# Nanobody mutations against ribosomal protein uL23

The nanobody covered a largely hydrophobic surface of the bacterial large ribosomal subunit protein uL23, where residues near the N-terminus met the end of a helix and the C-terminal tail. Every complex here was modeled, and every binding outcome was predicted from those models rather than measured.

Target sequence: MKNMYSVLQGPCLTEKANLQQEMGNKVVFKVHPDANKIEIRKAVESMFKVKVRDVKTVSMPGKQKRVGKHFGRTQDWKKAYVTLAEGEINFVDEL

Starting nanobody: ELQLVESGGGLVQAGGSLTVSCAASGFTLEDSNVGWSRQAPGKERELVAAIIFKDWIKYADTVKGRFTISRDNAKNTLYLQMNSLKPEDTAMYYCAKLDYDRGKLIRYWGQGTQVTVSG

Computed backbone of the complex, before any changes:
């Protein structure tokens, strides 16, 4: 069994963003590129104690970046669109 | 069985630095959401720093840039490095395990370690 903390890597948010733009029953996560939908569902349900209705994934290629005089590429990553059966997930912002 | 034991608190002068530690047992810090809260006299307990997921870190605005949360997975120990301390940072500091219940954050605390900043 994969560790749920190695599957989920963070929320998929902008610098200004929080969860309000997708409020309701949808949440977007950054996940390990090797994670499959079953692993993602289990990780979300285990970590947040919610029920997941649906998981859709999109593999995202890394972006080219300049670092000083060198060119590099950020790591590939996977985006997971998780639809909750009910409720919502509140991260730490609502403490 | 779950235990959080804070240490490293003390008296420090304003502008100084101090690192507090939290030894965890009964769970693995690397596989947990964790953080630090503090409670000043007459004030409500507030979360000041958290590590959620593997490495997503959030700080309260009042400590951002001055405090650094970190963990040592080999020692199963959580740290809060506090720099540029101010008298208003005087508080009991609590290590916290952060769990969720139906998507809502819940917290489990240790007994705390006192940090006093004289100015």
């Amino acid at each position: 069994m994969k560790n749920m903390y190695s599957v989920l890597q963070g929320p998929c948010l902008t610098e200004k963003a929080n969860l309000q733009q997708e409020m309701g029953n949808k949440v977007v996560f950054k996940v390990h590129p090797d994670a499959n939908k079953i692993e993602i569902r289990k990780a979300v349900e285990s970590m947040f104690k919610v029920k997941v209705r649906d998981v859709k994934t999109v593999s995202m290629p890394g972006k080219q970046k300049r670092v000083g005089k060198h060119f590099g590429r950020t790591q590939d990553w996977k985006k997971a669109y998780v639809t909750l059966a009910e409720g919502e997930i509140n991260f730490v912002d609502e403490l | 069985e779950l235990q959080l034991v804070e240490s490293g608190g003390g008296l420090v002068q304003a502008g100084g630095s101090l690192t507090v530690s939290c030894a965890a047992s009964g769970f693995t810090l690397e596989d947990s959401n964790v953080g630090w809260s503090r409670q000043a006299p007459g004030k409500e307990r507030e979360l000041v720093a958290a590590i959620i997921f593997k490495d997503w870190i959030k700080y309260a605005d009042t400590v951002k840039g001055r405090f650094t949360i970190s963990r040592d997975n080999a020692k199963n120990t959580l740290y809060l490095q506090m720099n540029s301390l101010k008298p208003e940072d005087t508080a009991m500091y609590y290590c916290a395990k952060l769990d969720y219940d139906r998507g809502k954050l819940i917290r489990y605390w240790g007994q705390g370690t006192q940090v006093t900043v004289s100015g």

Numbering runs sequentially along each chain, not by an antibody scheme. All mutations were in the binder.

## Step 1: Ile52 to Arg, Tyr59 to Phe

In CDR2, Ile52 rested against target Val92, while Tyr59 had no lasting contact. The pair of mutations was predicted to enhance affinity over the start, and this variant became the working design.

Arg52 formed a salt bridge with target Glu94 and a hydrogen bond to the backbone of target Leu95, which Phe59 only grazed. The pose shifted: binder Trp56, Lys58 and Leu105 gained contacts with target Leu13, Leu95 and Glu94, respectively, while binder Gly103 lost its bond to target Asn90. A positive charge plausibly suited the acidic tail, though this step did not separate the mutations.

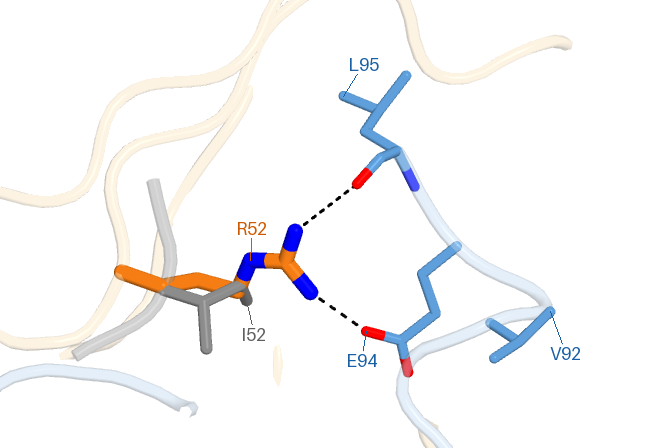
Ile52 to Arg beside target Val92, Glu94 and Leu95, with the old side chain gray, the new one orange and target residues blue. Throughout, dashed lines are the polar contacts of just the one model drawn; the discussion ignores those that don't recur across predictions.

## Step 2: Gly103 to Ile

Gly103, in CDR3, made a backbone-to-backbone hydrogen bond with target Phe48. Isoleucine yielded a binder predicted to grip far less firmly than the working design. No reliable pose emerged, but a branched side chain probably crowded this close backbone approach.

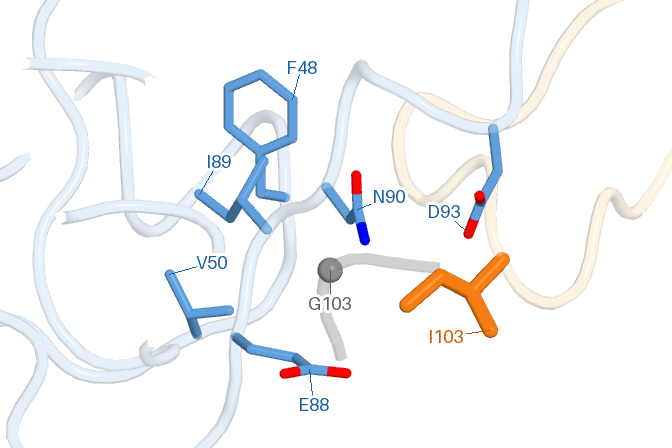
Gly103 to Ile, overlaid on the earlier pose near target Phe48, Val50 and Ile89.

## Step 3: Asp31 to Glu, Arg52 to Ile

Asp31, in CDR1, lay against target Tyr5 and bonded to it through the backbone, while Arg52 held the target's tail. Predicted affinity after these mutations stood below that of the working design.

Glu31 kept both contacts, whereas Ile52 returned to target Val92 without arginine's polar bonds. Their loss was the likelier cause, although the glutamate may have contributed.

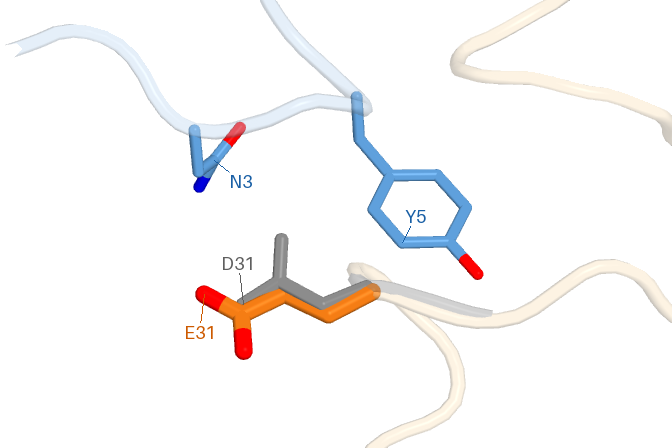
Asp31 to Glu beside target Asn3 and Tyr5.

## Step 4: Ser32 to Asn

Ser32, in CDR1, only brushed target Tyr5. Carrying asparagine, the binder was predicted to bind worse than the working design. Asn32 touched Tyr5 just as lightly, and neighboring Asp31 lost its packing on that ring, suggesting that the larger residue disturbed the loop.

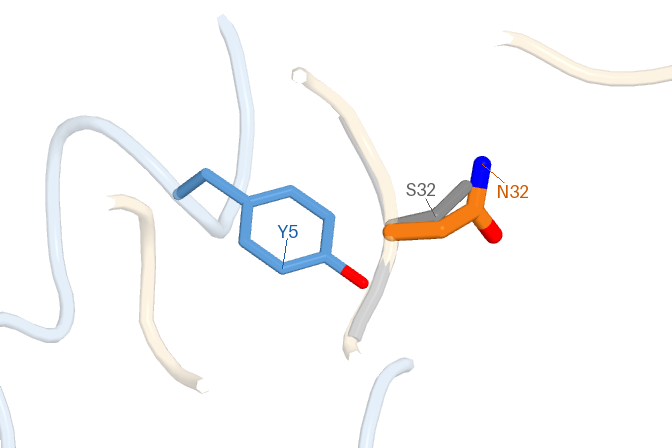
Ser32 to Asn beside target Tyr5.

## Step 5: Gly103 to Arg

A long, charged side chain replaced the glycine bonded to target Phe48. This variant was expected to bind far more weakly than the working design and could not be placed with confidence. As with isoleucine, the site may have lacked room, or the loop may have needed glycine's backbone freedom.

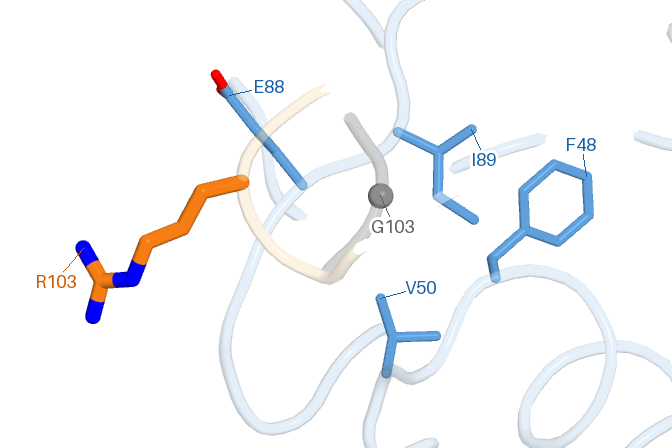
Gly103 to Arg, overlaid on the earlier pose near target Phe48, Val50 and Glu88.

## Step 6: Phe53 to Val, Lys58 to Leu

In CDR2, Phe53 sat in a pocket of target Leu8, Gln9, Gly10, Pro11, Phe29, Met47, Phe48 and Phe91, and Lys58 leaned on target Leu95. According to the prediction, the variant bound far worse than the working design. Its placement was uncertain. Valine was probably too short for the pocket, but the leucine's share remained unknown.

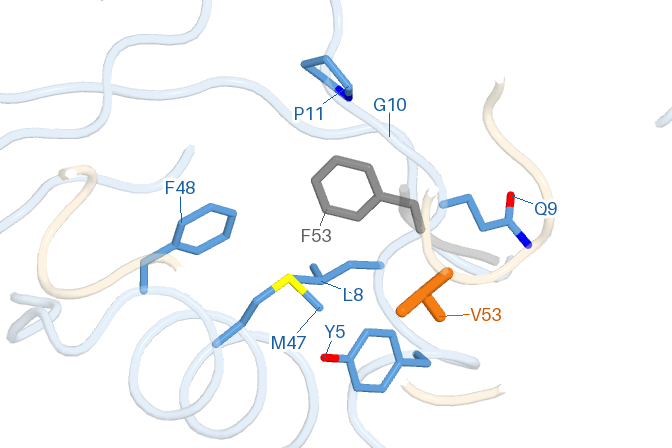
Phe53 to Val, overlaid on the earlier pose among target Leu8, Pro11, Met47 and Phe48.

## Step 7: Tyr100 to Met

Tyr100, in CDR3, lay against target Phe48 and hydrogen-bonded to target Glu94. Methionine was predicted to reduce affinity sharply relative to the working design, and gave no dependable pose. Hydrophobicity alone apparently could not replace tyrosine's ring and hydroxyl.

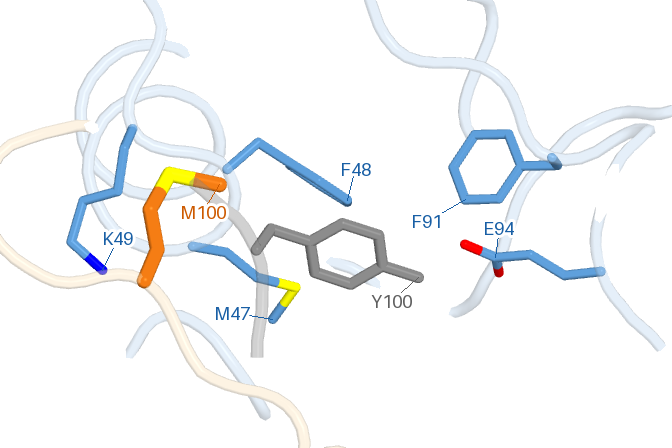
Tyr100 to Met, overlaid on the earlier pose near target Phe48 and Glu94.

## Step 8: Phe53 to Tyr, Arg102 to Ser

Phe53 filled the pocket, while the backbone of Arg102, in CDR3, paired with those of target Phe48 and Lys49. The mutations yielded a binder modeled as gripping less firmly than the working design.

Tyr53 no longer reached target Phe29 or Phe91, Ser102 kept only the Lys49 bond, and binder Arg52 lost its bonds to the tail. A hydroxyl may have been unwelcome in the oily pocket, though neither mutation was tested alone.

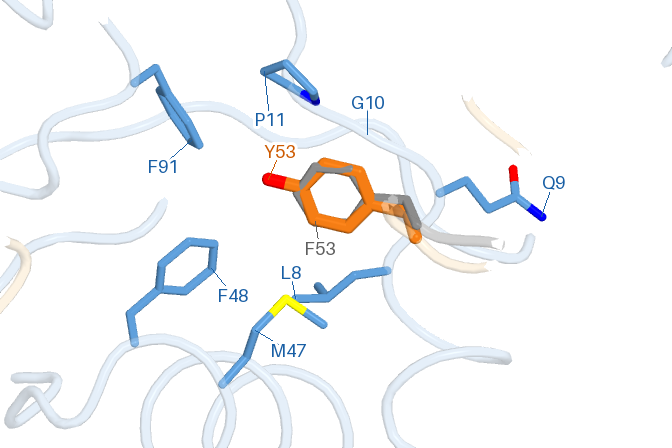
Phe53 to Tyr among target Leu8, Met47, Phe48 and Phe91.

## Step 9: Ser32 to Tyr, Arg52 to Lys

Ser32 grazed target Tyr5, and Arg52 engaged target Glu94 and Leu95. Computed affinity after the mutations stood far below that of the working design, with no trustworthy pose. Tyrosine may have crowded CDR1, or lysine may have lacked arginine's reach and hydrogen-bonding geometry.

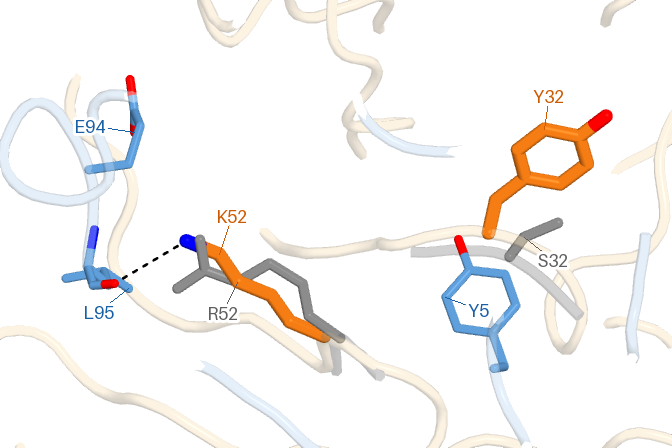
Arg52 to Lys and Ser32 to Tyr, with target Tyr5, Glu94 and Leu95.

## Step 10: Asp31 to Arg

This mutation reversed the charge of the residue lying against target Tyr5. Carrying it, the binder was predicted to bind much worse than the working design. The model settled on no clear pose, so whether bulk or charge was responsible stayed open.

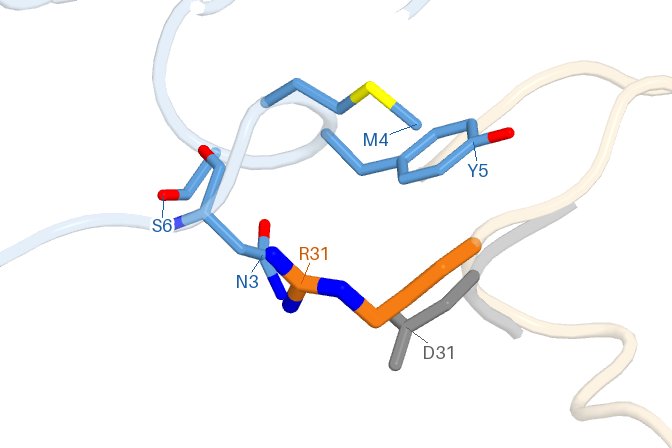
Asp31 to Arg, overlaid on the earlier pose near target Asn3 and Tyr5.

## Step 11: Phe53 to Met

A flexible, nonpolar chain replaced the ring in the target's pocket. The variant was expected to bind more tightly than the working design, and it took over that role.

Met53 kept target Leu8, Gly10, Phe29, Met47, Phe48 and Phe91, giving up Gln9 and Pro11. Binder Lys54 gained a backbone bond with target Leu8 and contact with Gln9, and binder Trp56 reached target Gly10. Methionine probably filled the pocket while letting CDR2 settle closer.

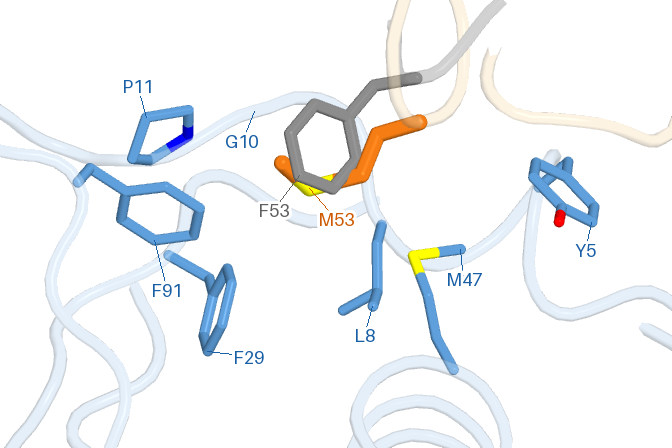
Phe53 to Met among target Leu8, Phe29, Met47 and Phe91.

## Step 12: Ser32 to Gly, Leu105 to Val

Ser32 skimmed target Tyr5, and Leu105, in CDR3, by now only brushed target Glu94. According to the prediction, the variant bound worse than the working design. Gly32 still grazed Tyr5, while Val105 had no lasting contact. Such marginal changes did not clearly explain the loss.

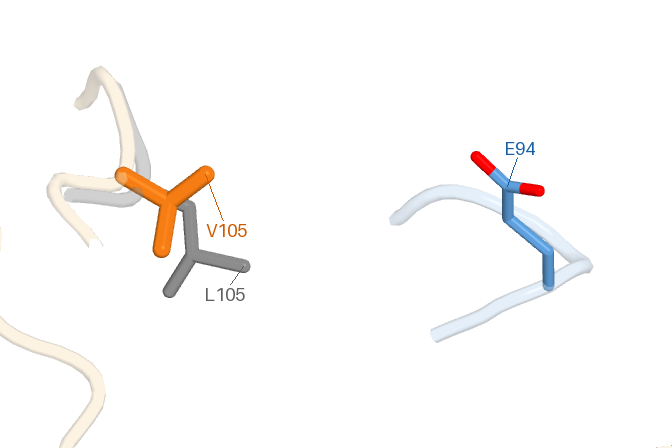
Leu105 to Val near target Glu94.

## Step 13: Asp55 to Thr, Gly103 to Met

Asp55, in CDR2, lightly touched target Gln9, and Gly103 still bonded to target Phe48. The pair was predicted to reduce affinity greatly compared with the working design, and no convincing pose formed. This matched the other replacements of Gly103, although threonine's effect was not isolated.

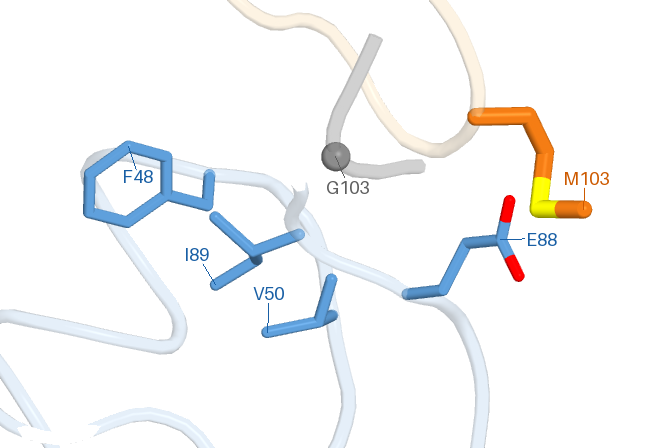
Gly103 to Met, overlaid on the earlier pose near target Phe48, Val50 and Ile89.

## Step 14: Arg107 to Gln

Arg107, in CDR3, made no persistent contact with the target. Glutamine yielded a binder predicted to grip more firmly than the working design, and the mutation was kept. Gln107 made no such contact either, so the interface offered no explanation.

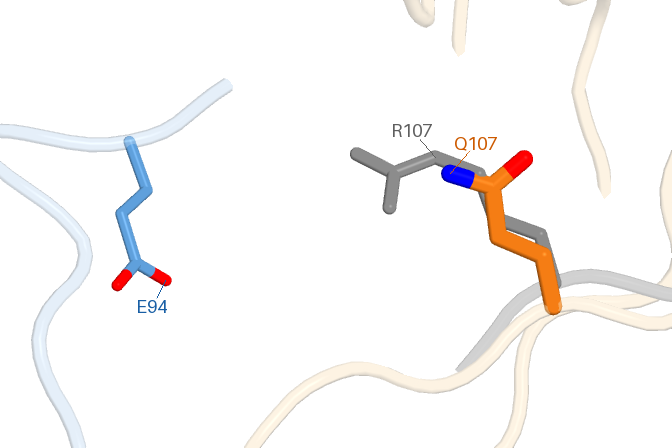
Arg107 to Gln, shown with target Glu94.

## Step 15: Asp31 to Leu, Lys54 to Trp

Asp31 now hydrogen-bonded to target Asn3 and rested on Tyr5, while Lys54 paired with the backbone of target Leu8 and touched Gln9. Predicted affinity after both mutations stood far below that of the working design, and the pose was unresolved. A lost polar bond, tryptophan's bulk or both could have been responsible.

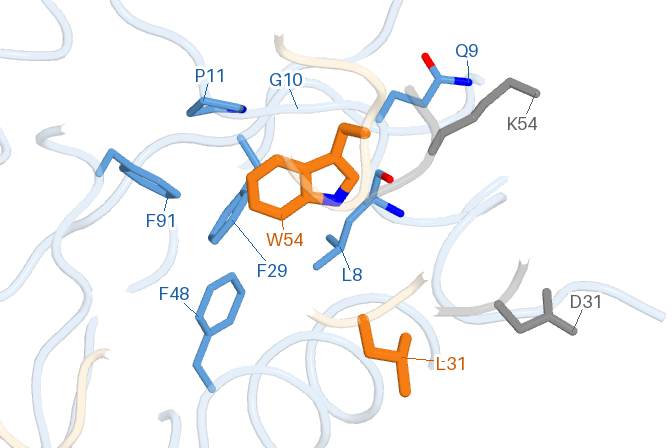
Lys54 to Trp and Asp31 to Leu, with target Leu8, Gln9 and Gly10.

## Step 16: Tyr100 to Arg

Tyr100 now lay against target Met47 and Phe48. Carrying arginine, the binder was predicted to bind far worse than the working design.

Arg100 still touched Phe48 and formed a salt bridge with target Glu94. However, binder Arg102 and Gly103 lost their backbone bonds to target Lys49 and Phe48, and binder Trp56 left target Gly10. The new ion pair apparently could not make up for unseating CDR3.

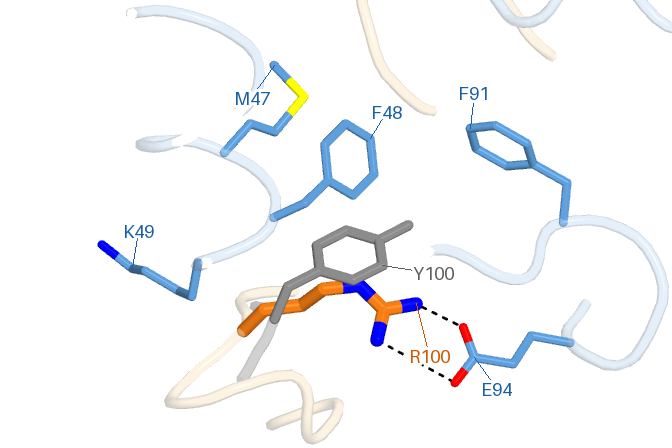
Tyr100 to Arg near target Met47, Phe48, Lys49 and Glu94.

## The final design

The best design came from step 14 and carried Ile52 to Arg, Phe53 to Met, Tyr59 to Phe and Arg107 to Gln. It was predicted to bind far better than the start, with a confidently modeled interface.

Final sequence: ELQLVESGGGLVQAGGSLTVSCAASGFTLEDSNVGWSRQAPGKERELVAAIRMKDWIKFADTVKGRFTISRDNAKNTLYLQMNSLKPEDTAMYYCAKLDYDRGKLIQYWGQGTQVTVSG

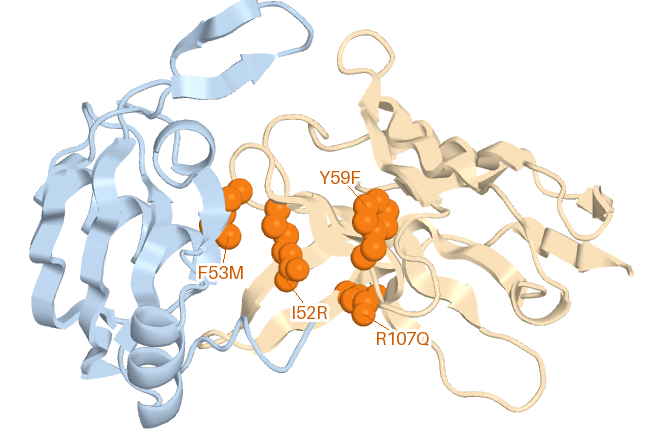
The whole final complex, with the target pale blue, the binder pale orange and the mutated side chains as orange spheres.

## What this target wanted

In CDR2, the predictions favored a sizable nonpolar side chain at position 53, with methionine ahead of phenylalanine, supported by the backbone bond of Lys54 and the packing of Trp56. Arg52, Lys58 and framework Leu47 held the target's tail, although the final model kept only arginine's bond to the backbone of target Leu95, without the salt bridge.

In CDR3, they favored tyrosine at 100 and glycine at 103, with the loop's backbone paired to target Phe48 and Lys49. In CDR1, they favored keeping the small, polar Asp31 and Ser32 beside target Tyr5.

They argued against replacing Gly103 or Tyr100, enlarging Ser32 or placing arginine at 31. Valine or tyrosine at 53 and replacements of Arg52 also looked unfavorable, but were tested only alongside other mutations.